# Side-chain replacements in a nanobody directed at an L,D-TPase domain protein

The target was an L,D-TPase catalytic domain-containing protein from Paracoccaceae.

Target sequence: MMRPVLAFALMLALCLPAPSAQANINASSPEITQLLLDKSERTLYLLNGRTAVRKYRVDLGTNPEGHKRFRGDGRTPEGLYYITHRNPNSNFFLSLGISYPNAADRAHARRQGRDPGGDIFIHGRGARVQNPPPDWTRGCAAVTDSEMAEIFDLVRPGTPIFIKP

Starting nanobody, numbered sequentially along the chain: QWQLVESGGGLVQAGGSLRLSCTASGFTFSKAVMGWYRQTAGNEREWVALIFPGGFIIYADSVKGRFTISRDNAKNTVYLQMNSLKPEDTAVYYCTAFVPPLRGVTQEEYWGQGTPVTVSS

All structures and effects on binding were predicted computationally, and none was measured.

## Step 1: Phe52Lys and Gln107Ser

Per the model, Phe52Lys in CDR2 together with Gln107Ser in CDR3 probably lowered affinity sharply. In the starting design, which served as the first template, Phe52 lay against target Gln34 and Leu80, and Gln107 against target Tyr82. The variant could not be placed reliably, so its contacts were unknown and neither replacement could be blamed alone.

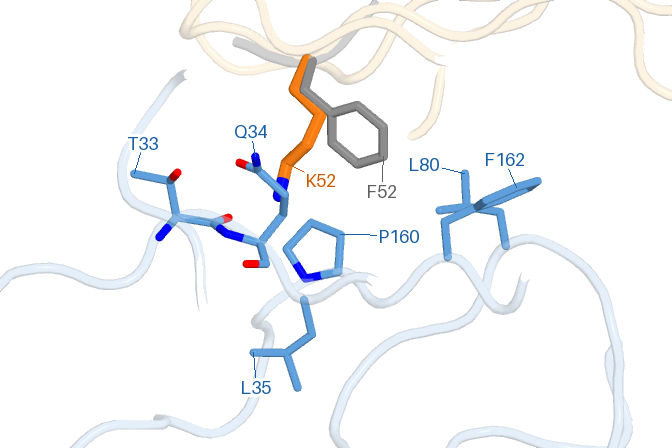
Phe52Lys laid onto the template's pose near target Gln34, Leu80 and Pro160, with the old side chain gray, the new one orange and target residues blue. Each close-up shows one of several predicted models, with close polar atoms joined by dashes; the discussion ignores those that don't recur across predictions.

## Step 2: Phe52Glu

With Phe52Glu alone, the binder's predicted hold on the target loosened greatly. Again no trustworthy complex emerged. A carboxylate is costly to strip of water, and was presumably a poor substitute for the ring that had covered target Gln34 and the nonpolar Leu80.

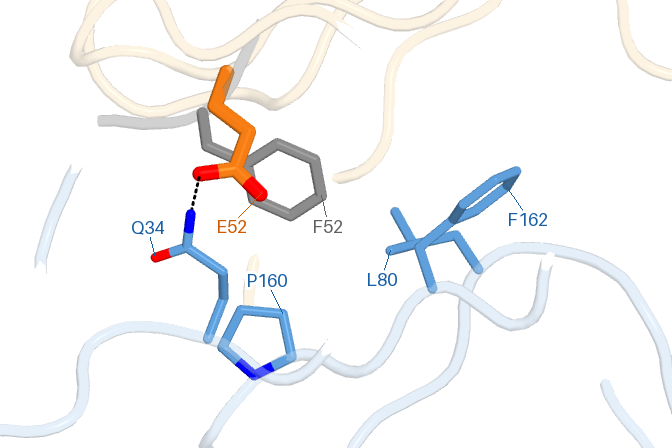
Phe52Glu with target Gln34, Leu80, Pro160 and Phe162.

## Step 3: Pro100Arg and Val105Gly

When Pro100Arg and Val105Gly were applied to CDR3, computed binding went up. Pro100 had made no persistent contact, and the arginine only grazed target Gly158, while the glycine gave up valine's faint touch on target Tyr82.

Elsewhere, binder Trp47, Phe56 and Ile58 gained packing against target Lys164, Arg50 and Leu36, respectively, although other contacts lapsed, including that of binder Pro101 with target Tyr82. Removing a proline and adding a glycine may have let the loop relax and the binder settle differently, but their effects were not separated. Both were carried into the new template.

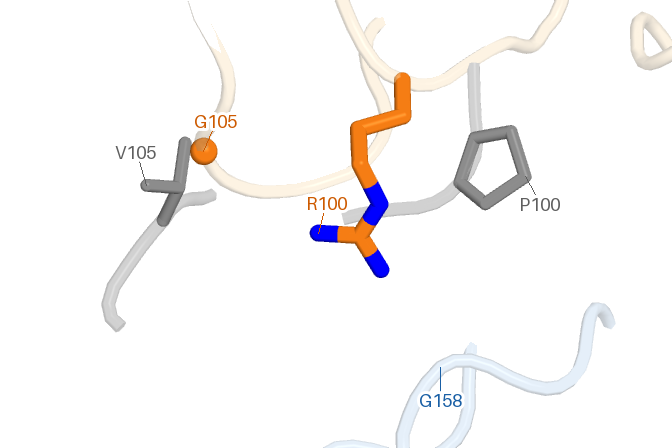
Pro100Arg and Val105Gly with target Gly158.

## Step 4: Lys31Arg

Once the binder took on Lys31Arg in CDR1, its modelled engagement was severely impaired. Neither side chain had a lasting contact with the target, and both are positive, so local contacts did not explain the result. The losses appeared in CDR3, where Thr106 stopped packing against target Tyr82 and Gln107 lost a hydrogen bond to the backbone of target Gly158.

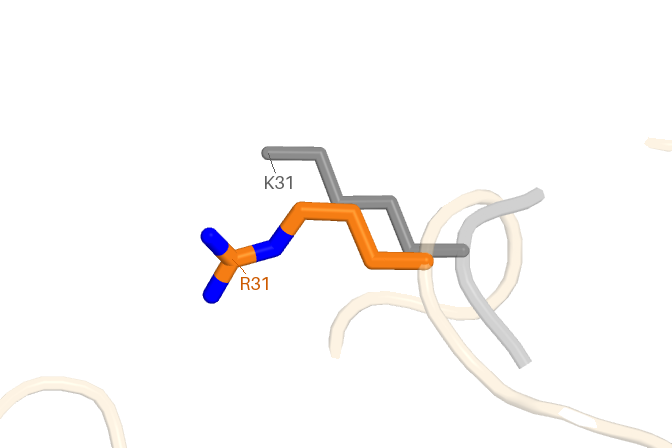
Lys31Arg, with no target residue near enough to be drawn.

## Step 5: Phe56Leu

According to the model, Phe56Leu in CDR2 probably cost a great deal of affinity. The phenylalanine had spanned target Leu36, Leu47 and Arg50, whereas leucine met target Gln34 and Leu47. Binder Trp47 and Ile58 also parted from target Lys164, and Ile58 from target Leu36. Hydrophobicity alone thus seemed insufficient: a broad, flat ring may have seated this part of the binder as a smaller, branched chain could not.

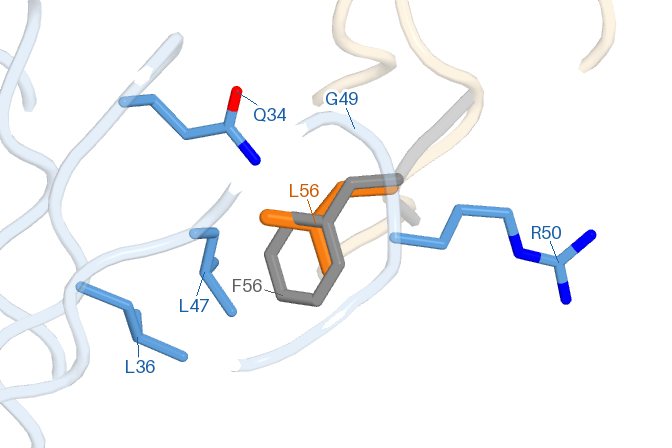
Phe56Leu among target Gln34, Leu36, Leu47 and Arg50.

## Step 6: Phe56Arg

With Phe56Arg, the computed hold became far looser. The binder adopted a different pose, in which the arginine had left the patch around target Leu36 and Leu47 and formed a salt bridge with target Asp153, close to the like charge of target Arg86. The leucine patch was probably inhospitable to a charge, and an ion pair elsewhere did not compensate.

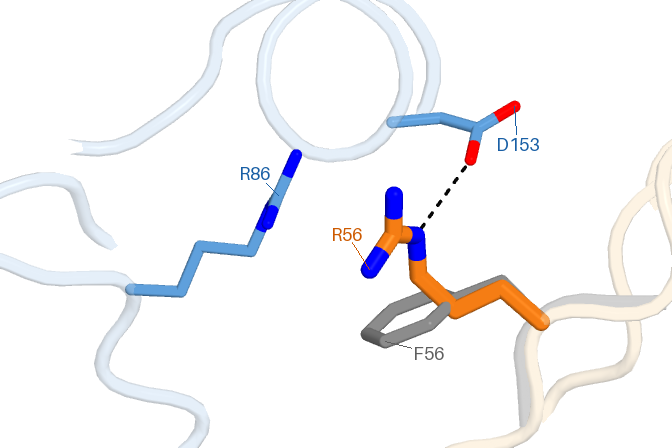
Phe56Arg near target Arg86 and Asp153, with the old binder laid onto the new pose.

## Step 7: Leu50Phe and Phe98His

Applying Leu50Phe in CDR2 and Phe98His in CDR3 sent predicted binding down. Binder Phe50 kept leucine's contact with target Phe162 and also reached target Leu80. Binder Phe98 had covered target Leu80, Tyr81 and Tyr82, of which histidine retained only Leu80, and binder Lys64 now approached the similarly charged target Lys164. Crowding at position 50 or the smaller, more polar ring at 98 could each have contributed.

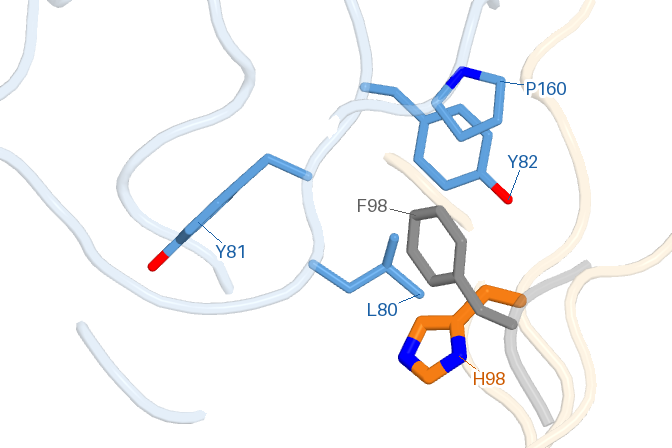
Phe98His beside target Leu80, Tyr81, Tyr82 and Pro160.

## Step 8: Gly55Tyr and Phe56Leu

A binder carrying Gly55Tyr and Phe56Leu in CDR2 was expected to engage the target much less well. The backbone of Gly55 had formed a hydrogen bond with target Arg50, which the tyrosine merely brushed. Leu56 again exchanged target Leu36 and Arg50 for Gln34. Because Phe56Leu had been very damaging alone, any added cost of losing the glycine remained uncertain.

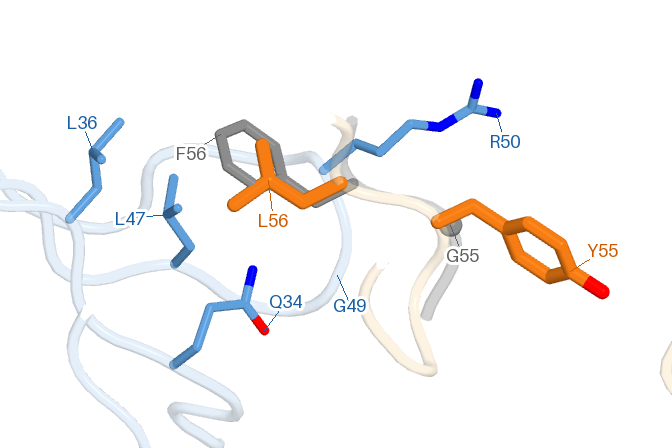
Gly55Tyr and Phe56Leu near target Gln34, Leu47 and Arg50.

## Step 9: Phe52Asn and Phe98Ile

The model indicated that Phe52Asn with Phe98Ile probably reduced affinity steeply. In the template, the two rings had rested on target Gln34 and on the target strand from Leu80 to Tyr82, respectively. The variant had no dependable pose. Loss of aromatic surface was a plausible cause, in keeping with the earlier replacements of Phe52.

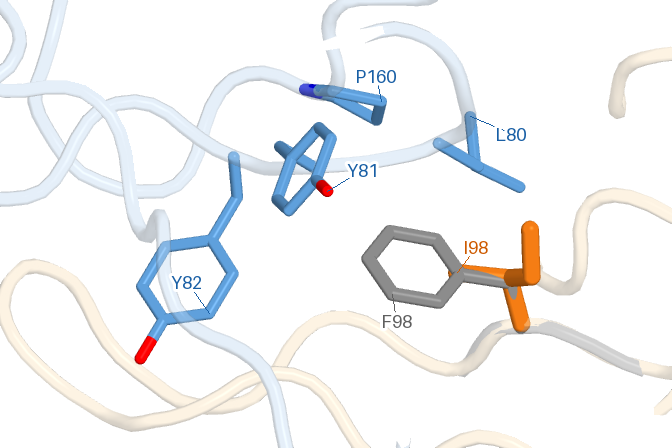
Phe98Ile laid onto the template's pose beside target Leu80, Tyr81 and Tyr82.

## Step 10: Leu50Tyr and Phe56Trp

With Leu50Tyr and Phe56Trp, the modelled grip slackened markedly. Both larger residues found partners: binder Tyr50 touched target Leu80 as well as Phe162, and Trp56 spread over target Gln34, Leu36, Leu47 and Phe162, though no longer Arg50. However, binder Trp47 lost target Lys164 and Ile58 lost target Leu36. The extra bulk may have gained its contacts by displacing well-placed neighbours.

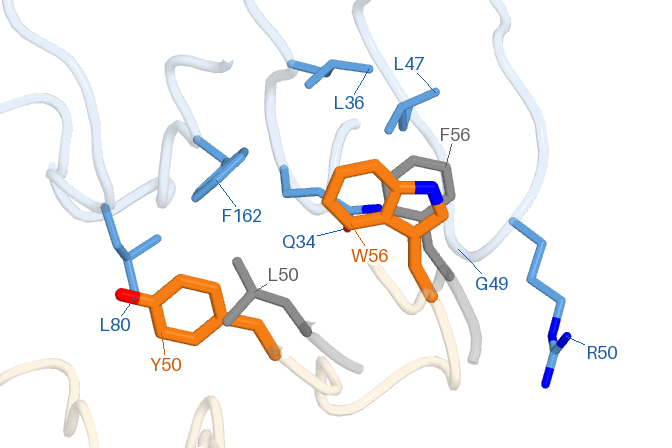
Leu50Tyr and Phe56Trp with target Leu36, Leu47, Leu80 and Phe162.

## Step 11: Phe98Tyr and Thr106Glu

When Phe98Tyr and Thr106Glu were introduced into CDR3, predicted binding fell a long way. Tyr98 traded target Tyr81 for Pro160 and added a hydrogen bond to the backbone of target Gly158. Binder Thr106 had both packed against and hydrogen-bonded to target Tyr82, which the glutamate scarcely reached, and Gln107 lost its own bond to target Gly158. Either the new hydroxyl or the new charge might have unsettled the loop.

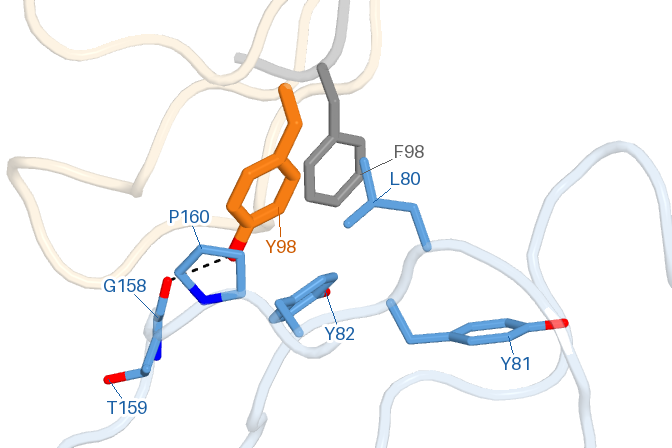
Phe98Tyr with target Leu80, Tyr82, Gly158 and Pro160.

## Step 12: Phe98Gly and Thr106Val

After the binder took on Phe98Gly and Thr106Val, its computed engagement was enhanced. The ring's packing along target Leu80 to Tyr82 disappeared, but the backbones of binder Gly98 and Val99 now formed hydrogen bonds with target Tyr82. Binder Val106 left threonine's place at that tyrosine and lay against Arg106 in a target helix.

CDR3 appeared to have rearranged, with main-chain bonds standing in for side-chain packing. Neither replacement could be credited alone, and the pair entered the template.

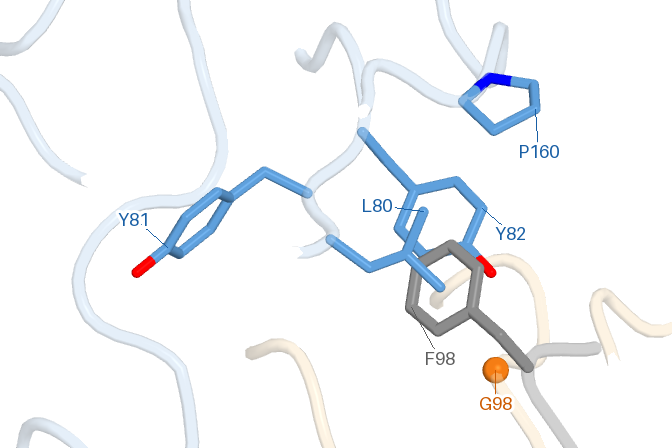
Phe98Gly beside target Leu80, Tyr81, Tyr82 and Pro160.

## Step 13: Phe52Arg

Per the model, Phe52Arg probably weakened affinity drastically. In this template Phe52 sat against target Gln34, Leu80 and Pro160, and with arginine no credible placement was found. Since charges of both signs had now fared badly as single replacements, the likely problem was exchanging a ring for any charged group on this largely nonpolar surface.

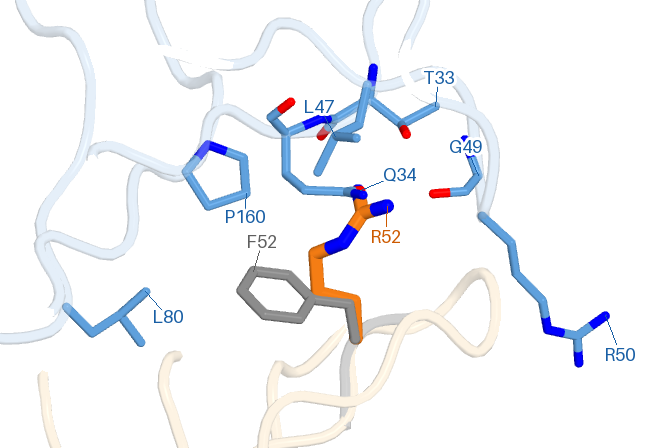
Phe52Arg laid onto the template's pose near target Gln34, Leu80 and Pro160.

## Step 14: Phe56Leu and Gln107Ser

With Phe56Leu and Gln107Ser, the predicted hold loosened greatly. Leu56 kept target Gln34 but lost Leu47. Binder Gln107 had been a hub, lying against target Tyr81, Tyr82, Ser99 and Asn102, with hydrogen bonds that included those to target Ser99 and the backbones of Leu80 and Ala103. Serine, probably too short to span this site, touched only Tyr82. The accompanying Phe56Leu obscured how much that mattered.

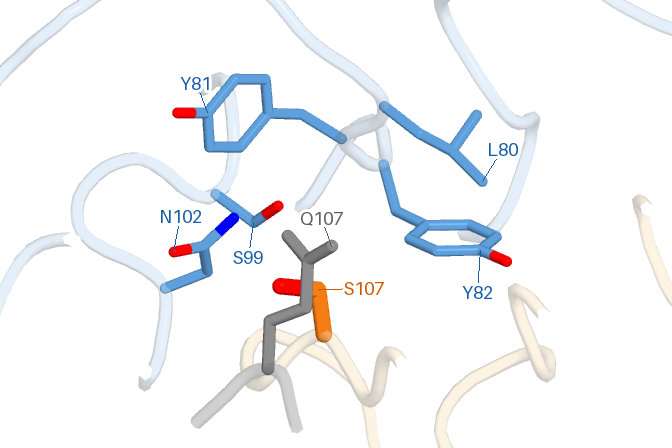
Gln107Ser among target Leu80, Tyr81, Tyr82, Ser99 and Asn102.

## Step 15: Glu109Gln

When Glu109Gln was applied to CDR3, modelled binding rose. The glutamate had rested on target Asn102 and Ala103 and hydrogen-bonded to the backbones of target Ala103 and Ala104, whereas glutamine only skimmed target Leu80. Binder Val106 took over the packing against Asn102 and Ala103, while binder Glu108 lost its salt bridge to target Arg106.

The contacts did not fully explain the gain, although covering that surface with valine may have been cheaper than partly burying a charge. The replacement was kept in the template.

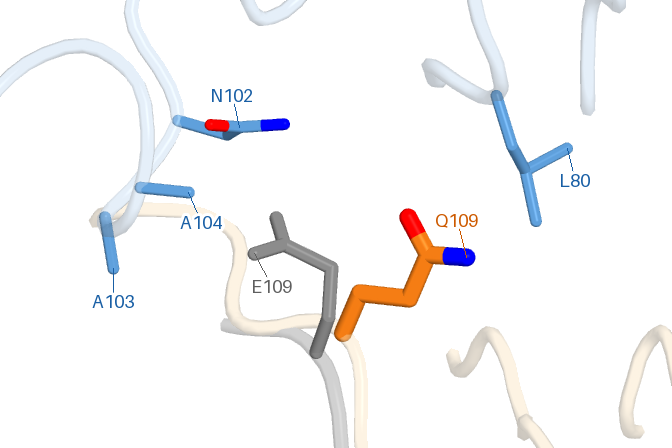
Glu109Gln with target Leu80, Asn102, Ala103 and Ala104.

## Step 16: Thr28Ile and Gly98Phe

In a binder given Thr28Ile and Gly98Phe, engagement was expected to be roughly preserved. Position 28 in CDR1 had no regular partner in either form. The restored ring covered target Leu80, Tyr81, Tyr82 and Pro160 in place of glycine's backbone bond to Tyr82, but binder Phe52 lost target Leu80 and Pro160. The two rings may have competed for one surface, leaving little net change. The template stayed as it was.

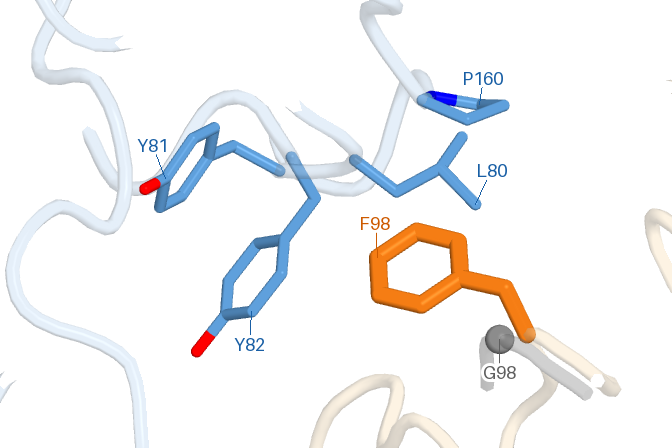
Gly98Phe beside target Leu80, Tyr81, Tyr82 and Pro160.

## Step 17: Phe56Leu and Val106Thr

By the model's estimate, Phe56Leu with Val106Thr probably lowered affinity severely. Leu56 touched the same target residues as the ring, Gln34 and Leu47, though perhaps less snugly. Binder Thr106 kept none of valine's contacts with target Asn102, Ala103 and Arg106, and Gln107 lost its bond to the backbone of target Leu80. A hydroxyl may have suited that site less than a methyl, but Phe56Leu alone could have accounted for the decline.

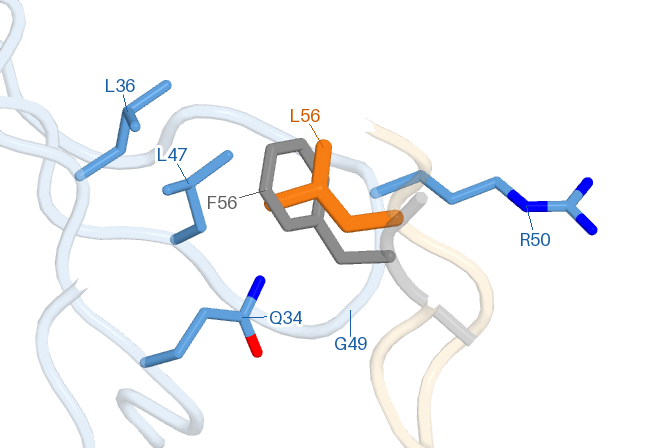
Phe56Leu with target Gln34, Leu36, Leu47 and Arg50.

## Step 18: Phe52Tyr and Ile58Tyr

With Phe52Tyr and Ile58Tyr in CDR2, the computed hold was much weaker. Tyr52 retained target Gln34 and Pro160 but lost Leu80, and Tyr58 retained target Leu36 but lost Phe162 and Lys164. Both residues were larger and more polar, yet had fewer partners, which suggested a poor fit at one position or both.

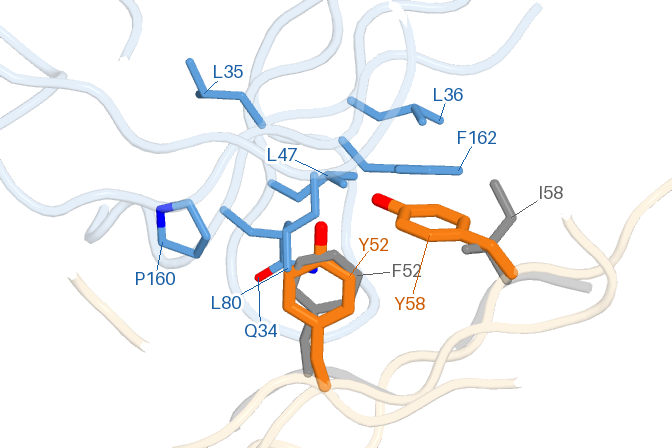
Phe52Tyr and Ile58Tyr with target Gln34, Leu36, Leu80, Pro160 and Phe162.

## The design with Phe98Gly, Pro100Arg, Val105Gly, Thr106Val and Glu109Gln

The best design was the template from step 15, which combined the replacements of steps 3, 12 and 15, all in CDR3. It was predicted to bind far better than the starting nanobody, and its interface was modelled with confidence.

Final sequence: QWQLVESGGGLVQAGGSLRLSCTASGFTFSKAVMGWYRQTAGNEREWVALIFPGGFIIYADSVKGRFTISRDNAKNTVYLQMNSLKPEDTAVYYCTAGVRPLRGGVQEQYWGQGTPVTVSS

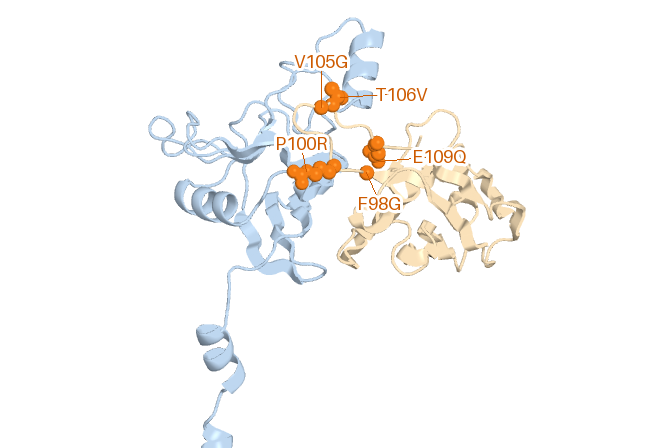
The final complex, with the target pale blue, the binder pale orange and the side chains that differ from the start as orange spheres.

The predictions favored a closely fitted hydrophobic face over the target's strands. Binder Phe52 covered target Gln34, Leu80 and Pro160, and Phe56 covered target Gln34 and Leu47. Every variant that altered either phenylalanine fared far worse. Around them, binder Trp47, Leu50 and Ile58 met target Phe162 and Val33 met target Leu80 and Pro160, while the backbone of Gly55 bonded to target Arg50 and framework Glu44 paired with target Arg69.

In CDR3, the favored arrangement had backbone hydrogen bonds from Gly98 and Val99 to target Tyr82, with Arg100 and Pro101 against the same tyrosine. It also placed a small nonpolar residue at 106 against the target helix, a long polar glutamine at 107 and a neutral amide at 109. Only the last of these preferences was isolated by a single replacement, and position 98 also appeared to tolerate phenylalanine.

The predictions argued against charge at binder positions 52 and 56, leucine at 56 and, for unclear reasons, arginine at 31. On the weaker evidence of paired replacements, they also disfavored aromatic bulk at 50, 55 and 58 and an acid at 106.